# Minibinder variants against a DUF7704 domain-containing protein

The target is a DUF7704 domain-containing protein from leotiomyceta.

Target sequence: MTVRQPQVAKVYKYFFLYIEPISTVVGAYYSSLQQQTYLDLTHATSSPQNGIPISTQIVLMQLSNLYLCFAINEALVLRASSELMVWRTLLICLLIADFGHLYSVNALGWNIYWNVLRWNAIDWGNIAFVYVGATMRICFLSGLGVGPSTGPAVRRSTRRKRPSSRITG

Starting binder sequence: QSPEEKVEEATEEFEEVAAIAISILEIARALGPDTEDGKLLTLIGSVLLILATADFAIELEEIAEEAREQ

Modelled complex:
Amino acid sequence: MTVRQPQVAKVYKYFFLYIEPISTVVGAYYSSLQQQTYLDLTHATSSPQNGIPISTQIVLMQLSNLYLCFAINEALVLRASSELMVWRTLLICLLIADFGHLYSVNALGWNIYWNVLRWNAIDWGNIAFVYVGATMRICFLSGLGVGPSTGPAVRRSTRRKRPSSRITG
Amino acid sequence: QSPEEKVEEATEEFEEVAAIAISILEIARALGPDTEDGKLLTLIGSVLLILATADFAIELEEIAEEAREQ
């Protein structure tokens, strides 16, 4: 019985319940346990060469914690709820966060948003994957692939037959 | 649908995702678990397996609860 889960296309379930939370945990891994790599990929010329300042380490750990919080909330809240309203509300919050995340790299210049030939691994995560996530959320919020309301049953227009005898006299 | 048919369907869904997770973990082992790529794939495969297991457990509990109400 699937009454407790909203009727949504499987692509939304795979993306929101698996792909995106896992990708976010990967982001948390780099932000916390691979900080030098994270900074090098973000902006090589400003990346520290003689050790990462303590203030930067703390900010990256806090970012990692928020990534984990985000991943856990998305994965668990959507699994715990059968209500479409909960799904819509969470996805609206995440869509707002998508725009904030995309804006966060604005200091790299406008070309970063479309210069795919120069994107490194973190650019694909910060930009391309966020484009995909925002698109998935917009499609979901617009109703695409989301189950119909509990309104009237769909008309059955093709199975009705009438006796065809007619006398024209 | 019988409870047995629901369990079989849930098992098939779990096995599909679990197979992917296990393949990722086997690749991680082949690359070397201490390499950067091996650590990353270990993380990805482990989280995927945890999520698949959680979904399977939740689905089995729902099937069992539904069967008791009948």
């Amino acid at each position: 019985m699937t009454v407790r889960q909203p009727q949504v296309a499987k692509v939304y379930k795979y993306f929101f319940l698996y792909i995106e939370p896992i990708s976010t945990v990967v982001g948390a891994y780099y932000s916390s346990l691979q900080q030098q790599t994270y900074l090098d990929l973000t902006h090589a010329t400003s990346s520290p060469q003689n050790g990462i300042p303590i203030s930067t380490q703390i900010v990256l750990m806090q970012l990692s914690n928020l990534y984990l919080c985000f991943a856990i909330n998305e994965a668990l809240v959507l699994r715990a709820s059968s209500e479409l309203m909960v799904w819509r509300t969470l996805l609206i919050c995440l869509l707002i966060a998508d725009f904030g995340h995309l804006y966060s790299v604005n200091a790299l210049g406008w070309n970063i948003y479309w210069n795919v030939l120069r994107w490194n691994a973190i650019d694909w995560g910060n930009i391309a994957f966020v484009y995909v996530g925002a698109t998935m959320r917009i499609c979901f919020l617009s109703g695409l692939g989301v189950g119909p309301s509990t309104g009237p049953a769909v008309r059955r227009s093709t199975r009705r037959k009438r006796p065809s005898s007619r006398i024209t006299g | 649908q019988s409870p047995e048919e629901k369990v079989e369907e849930a098992t098939e869904e779990f096995e599909e995702v679990a197979a992917i997770a296990i393949s990722i973990l086997e690749i991680a082992r082949a690359l070397g678990p201490d390499t950067e790529d091996g650590k990353l794939l270990t993380l990805i495969g482990s989280v995927l397996l945890i999520l698949a297991t959680a979904d399977f457990a939740i689905e089995l509990e729902e099937i069992a609860e539904e069967a008791r109400e009948q």

All structures and binding outcomes described here are computed predictions, not measurements.

## Round 1: K6L/K39V

K6L/K39V is predicted to be harmless but brings no gain, so the starting design remains the baseline. Binder position 6, in helix 1, makes no lasting target contact with either side chain. In helix 2, Val39 rests against target Tyr29, which Lys39 only grazes. The binder shifts and its Glu36 hydrogen-bonds to target Tyr30, yet the added contacts yield no net benefit.

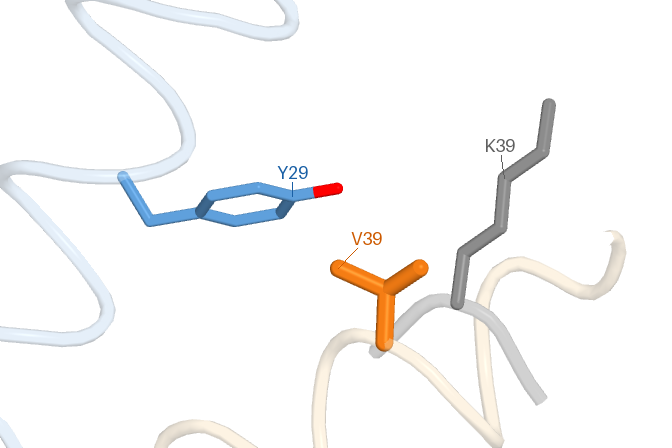
K39V beside target Tyr29, with the old side chain in gray, the new one in orange and the target in blue. Dashes in these pictures mark polar contacts in a single prediction; some don't hold up in repeat predictions, and the text doesn't count them.

## Round 2: L40P/A52L

With L40P/A52L, predicted affinity increases, and both mutations enter the baseline. In helix 2, Pro40 gives up leucine's contact with target Val26 and only brushes target Tyr29 and Tyr30. Leu52 packs against target Tyr18, which alanine scarcely reaches, and binder Lys39 settles against target Tyr29. Better coverage of the Tyr18 ring plausibly explains the gain, though neither mutation is tested alone.

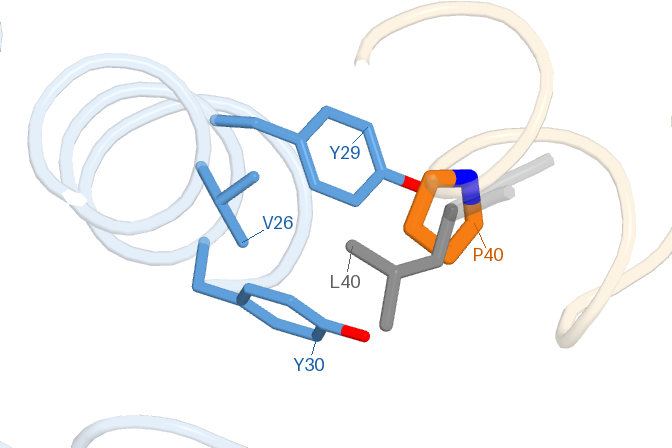
L40P with target Val26, Tyr29 and Tyr30.

## Round 3: E65Q/E66W

E65Q/E66W makes the design far less likely to bind, by the model, and is dropped. Neither glutamate, late in helix 2, has a consistent target contact, and the variant cannot be placed reliably. The contacts do not explain this loss.

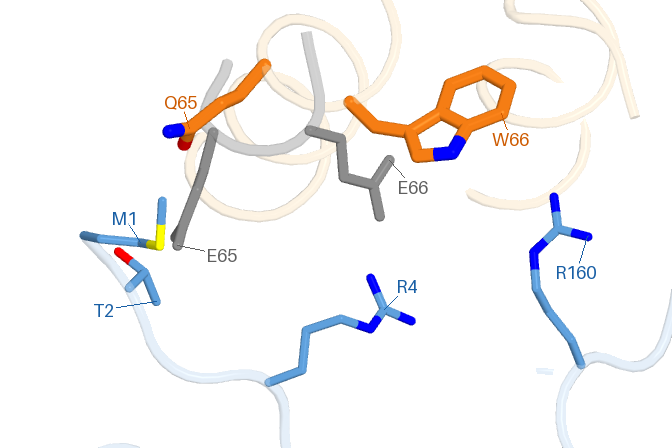
E65Q/E66W with target Met1, Thr2, Arg4 and Arg160.

## Round 4: L51I/L52N

The modelled interaction of L51I/L52N is much weaker, leaving the baseline unchanged. In a shifted pose, binder Ile51 keeps leucine's contacts with target Tyr18 and Ile22 but loses target Arg79. Binder Asn52 hardly meets Tyr18, and binder Lys39 leaves target Tyr29. Both a shorter reach at 51 and a polar amide at 52 may contribute.

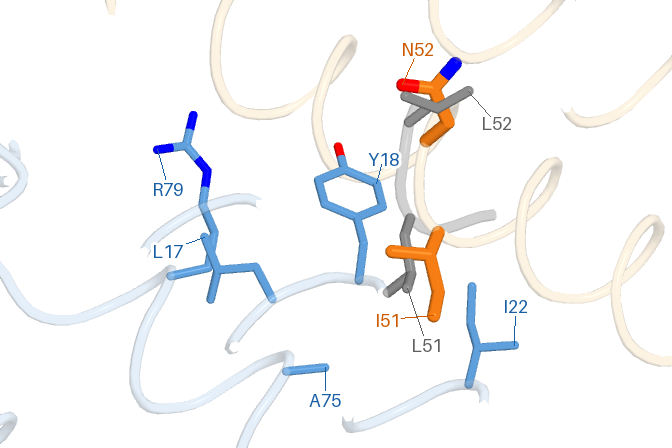
L51I/L52N with target Tyr18, Ile22 and Arg79.

## Round 5: D55M/E65H

D55M/E65H is predicted to be very harmful and is not kept. In the baseline, binder Asp55 hydrogen-bonds to target Tyr18 and forms a salt bridge with target Arg79, while binder Glu65 has no stable partner. The variant has no dependable bound position. Methionine cannot replace the carboxylate's interactions, a likely cost, although E65H may also matter.

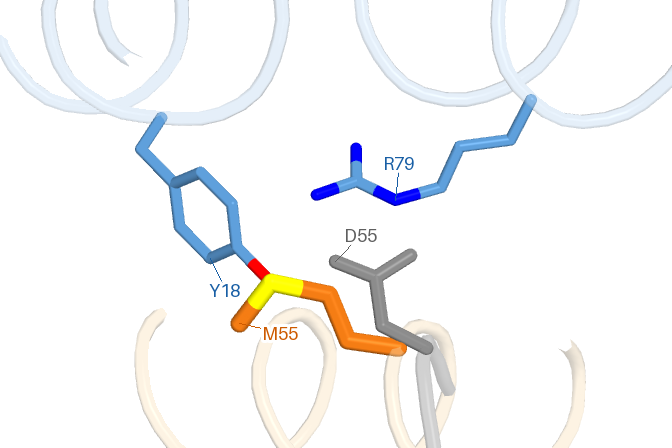
D55M with target Tyr18 and Arg79, the variant overlaid on the earlier design's pose.

## Round 6: L51M

L51M alone decreases predicted affinity, so the baseline retains leucine. Binder Met51 still lies against target Tyr18 and Ile22, and a shift brings binder Pro40 onto target Tyr30. Like isoleucine, however, methionine loses target Arg79, suggesting that this contact is part of what position 51 contributes.

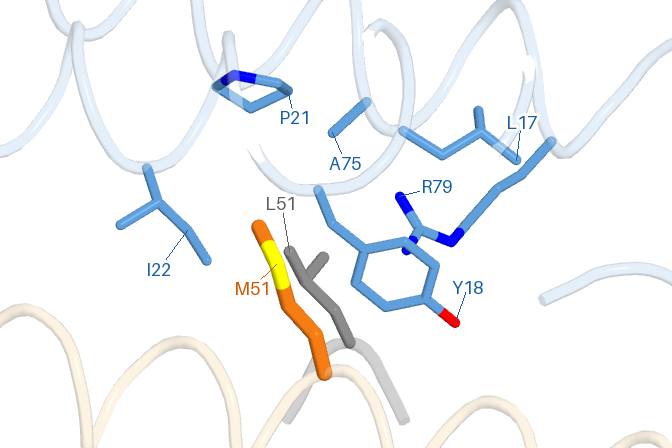
L51M among target Leu17, Tyr18, Ile22 and Arg79.

## Round 7: K39E/L48V/D55E

K39E/L48V/D55E leaves predicted affinity about the same and is not carried forward. The binder sits differently: its Glu39 loses target Tyr29, and its smaller Val48 keeps target Ile22 but not Tyr18. Binder Glu55 preserves both the hydrogen bond to target Tyr18 and the salt bridge to target Arg79, so either acidic side chain appears able to serve here.

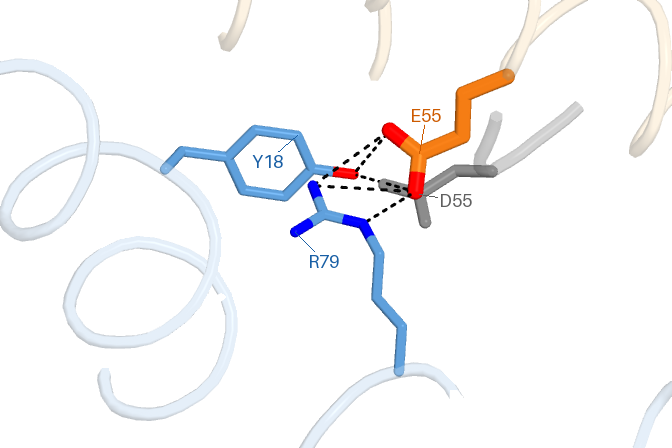
D55E with target Tyr18 and Arg79.

## Round 8: L51Y

With L51Y the modelled interaction gets stronger, and the variant becomes the baseline. Binder Tyr51 keeps the packing against target Tyr18 and Ile22 and adds a hydrogen bond to target Arg79. A ring tipped with a hydroxyl seems to suit this partly nonpolar, partly charged site.

The pose also shifts and engages helix 1: binder Glu12 forms a salt bridge with target Lys10, while binder Glu13 packs against target Tyr14 and binder Glu16 hydrogen-bonds to it. These gains apparently outweigh the contacts that binder Lys39, Leu43 and Ile44 lose with target Tyr29, Val25 and Ile22, respectively.

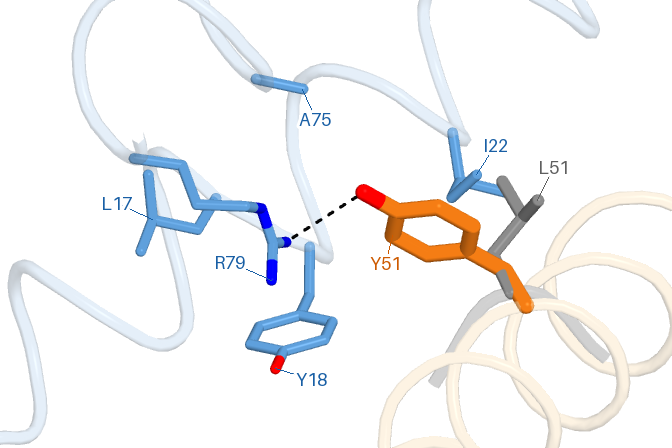
L51Y with target Tyr18, Ile22 and Arg79, the old binder overlaid on the new pose.

## Round 9: P40V/L48W/L52M

After P40V/L48W/L52M, predicted affinity decreases sharply, and the baseline stands. Beforehand, binder Pro40 contacts target Tyr30, Leu48 contacts target Tyr18 and Ile22, and Leu52 contacts target Tyr18. No reliable complex emerges for the variant. Tryptophan may be too bulky at 48, but the three effects cannot be separated.

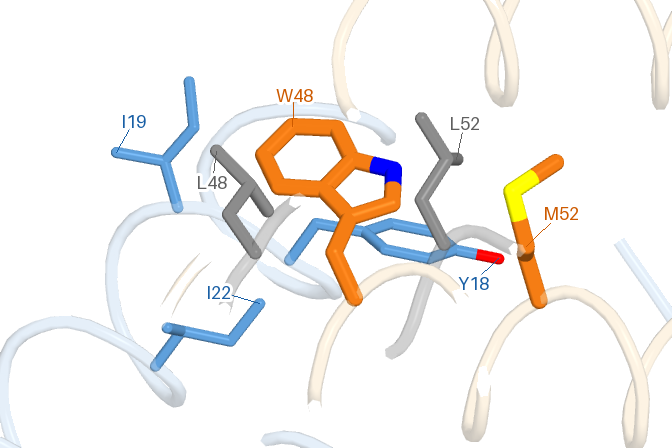
L48W/L52M with target Tyr18, Ile19 and Ile22.

## Round 10: E13K

E13K is predicted to be harmful and is set aside. Binder Lys13 keeps the contact with target Tyr14 and adds packing and a hydrogen bond to target Tyr18, while binder Glu16 gains a salt bridge with target Lys10. These contacts do not account for the decline. One possibility is that positive charge is unfavorable near the target's Lys10 and Lys13.

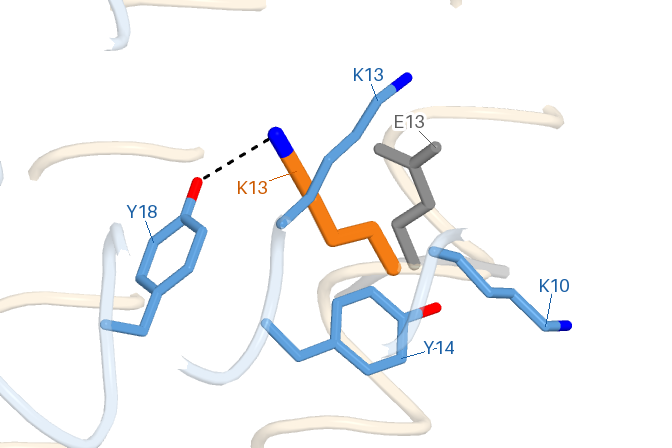
Binder mutation E13K with target Lys10, Lys13, Tyr14 and Tyr18.

## Round 11: E16L/E36L/V47L

E16L/E36L/V47L greatly weakens the modelled interaction and is discarded. Binder Leu16 still touches target Tyr14 but cannot hydrogen-bond to it. Binder loop position 36 skims target Thr37, Leu41 and Ala121 before and after. Binder Leu47, though larger than valine, meets target Ile22 only lightly, and binder Leu52 loses target Tyr18. The missing hydrogen bond and looser packing may share the blame.

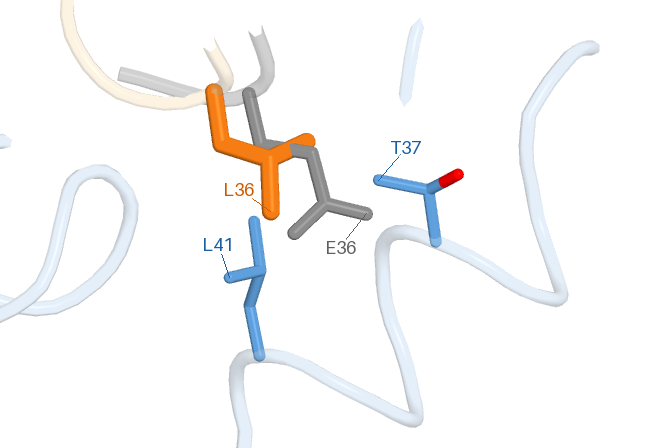
E36L with target Thr37 and Leu41.

## Round 12: E15K/I44Q/L48I

The E15K/I44Q/L48I variant is much less likely to bind, by the model, and does not replace the baseline. Binder Glu15 has no regular target contact, whereas Ile44 sits against target Ser23 and Val26, and Leu48 against target Tyr18 and Ile22. The variant's placement is uncertain. A polar glutamine in the packing site at 44 is a plausible cause, though it is not isolated.

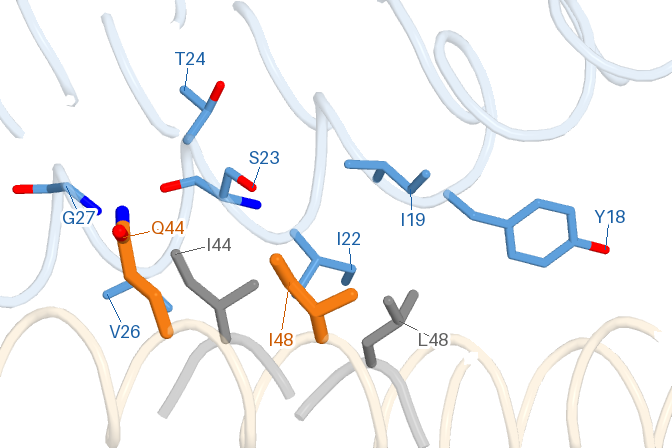
I44Q/L48I with target Tyr18, Ile22, Ser23 and Val26, the variant superimposed on the earlier design's pose.

## Round 13: I44N

I44N by itself is predicted to be severely harmful, so isoleucine stays. With asparagine replacing the side chain that covers target Ser23 and Val26, the model finds no convincing bound arrangement. This suggests that binder position 44 needs a nonpolar side chain, since burying an amide without hydrogen-bond partners is costly.

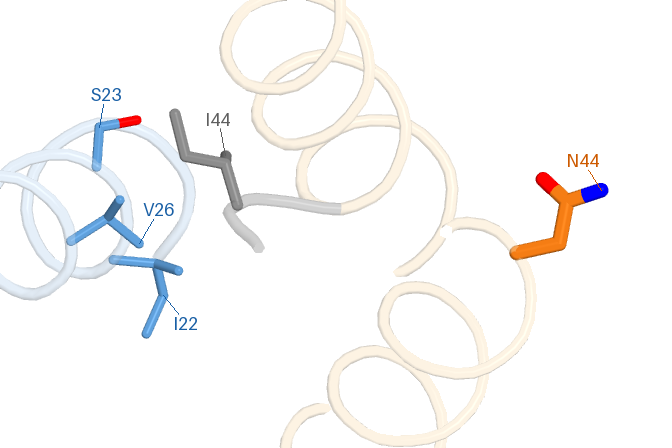
I44N with target Ile22, Ser23 and Val26, the variant placed on the earlier design's pose.

## Round 14: E12H/E16R/L48E

E12H/E16R/L48E brings a large decrease in predicted affinity and is rejected. It removes the binder glutamates that bond to target Lys10 and Tyr14, and puts a charge where binder Leu48 meets target Tyr18 and Ile22. Any of these could be damaging, and there is no trustworthy pose to distinguish them.

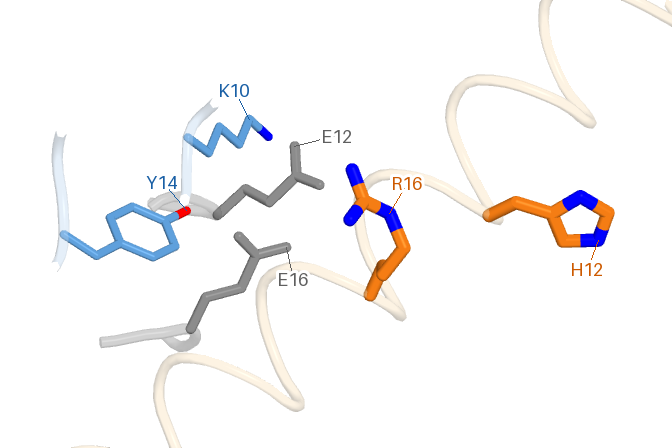
E12H/E16R with target Lys10 and Tyr14, the variant overlaid on the earlier design's pose.

## Round 15: K39I/I44S

Under K39I/I44S the modelled interaction gets far weaker, and the baseline holds. Binder position 39 remains at the fringe, near target Tyr30. Binder Ser44 only grazes target Ile22 and Val26, losing isoleucine's close fit, and a new hydrogen bond from binder Tyr51 to the backbone of target Leu17 does not compensate. The result again points to a need for nonpolar bulk at 44.

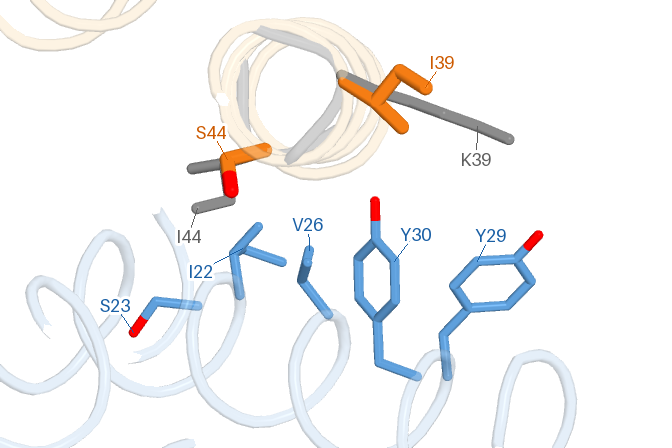
K39I/I44S with target Ile22, Ser23, Val26, Tyr29 and Tyr30.

## Round 16: I20V/K39S

I20V/K39S is less likely to bind, by the model, and is not adopted. In helix 1, Val20 retains isoleucine's contact with target Ile19, while binder Ser39 turns a glancing contact with target Tyr30 into a hydrogen bond. The contacts offer no clear reason for the loss.

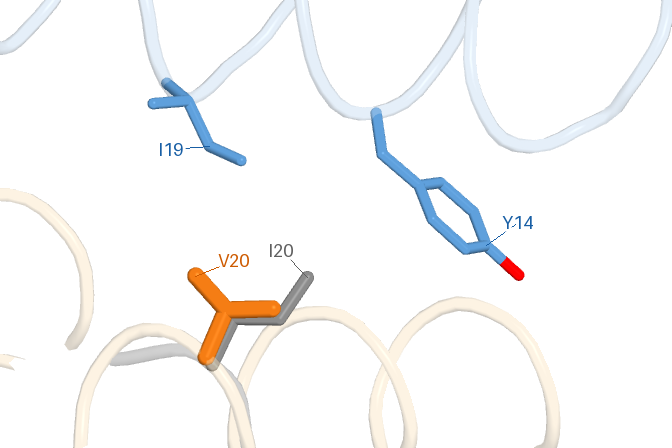
I20V with target Tyr14 and Ile19.

## Round 17: D37F/V47G/L48I

D37F/V47G/L48I is predicted to be helpful and becomes the baseline. Where binder Asp37 hardly reaches target Ala121, Phe37 packs against target Asn120, Ala121 and Trp124. Binder Gly47 largely gives up target Ile22, while Ile48 keeps that residue and trades target Tyr18 for Ile19.

Elsewhere, binder Glu36 gains packing with target Leu41 and a hydrogen bond to the backbone of target Ala121. Binder Glu16 gains a salt bridge with target Lys10, and binder Leu43 loses target Tyr30. The phenyl ring plausibly helps by extending the buried surface, but the gain belongs to the three mutations together.

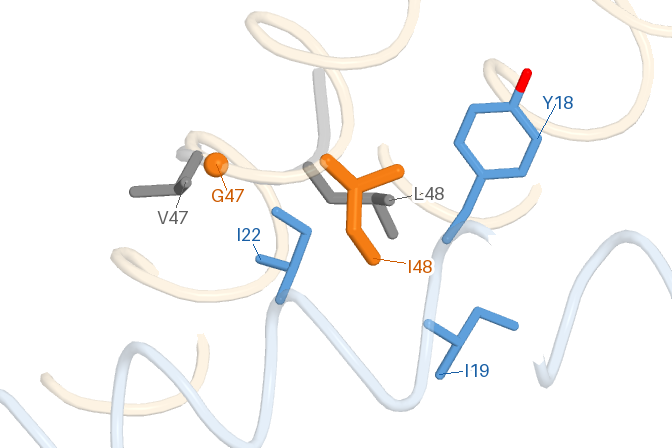
V47G/L48I with target Tyr18, Ile19 and Ile22.

## The final design

The best design overall carries D37F/L40P/V47G/L48I/L51Y/A52L. Its predicted affinity is far higher than that of the start, and its interface is modelled with confidence.

Final sequence: QSPEEKVEEATEEFEEVAAIAISILEIARALGPDTEFGKPLTLIGSGILIYLTADFAIELEEIAEEAREQ

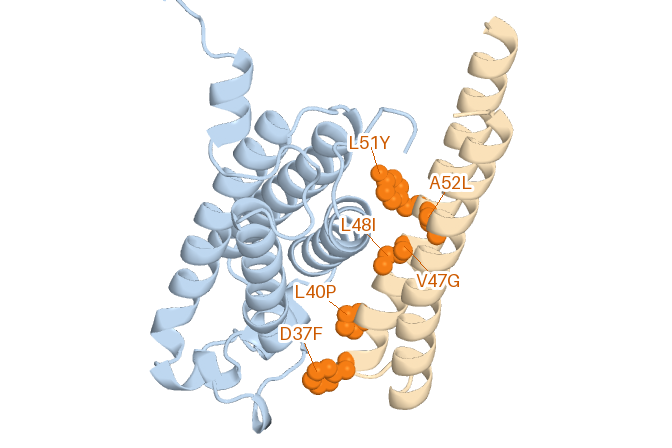
The final complex, with the target in pale blue, the binder in pale orange and side chains that differ from the start as orange spheres.

## What the target wants from a binder

The predictions favor a nonpolar face on binder helix 2, with Leu43, Ile44, Ile48 and Leu52 covering the target helix from Tyr18 to Tyr29. Beside this face, they favor tyrosine at 51 and an acidic residue at 55, both engaging target Tyr18 and Arg79. On helix 1, glutamates at 12, 13 and 16 suit target Lys10 and Tyr14. Binder Phe37, near target Trp124, and Pro40, against target Tyr30, extend the interface, although their support comes only from combined mutations.

The predictions argue most clearly against polar residues at binder position 44, methionine at 51 and lysine at 13. Combined mutations also caution against a bulky or charged residue at 48, a polar one at 52, and removing the acids at 16 or 55. Replacing binder Glu65 and Glu66 also appears risky, even though neither has a steady target contact.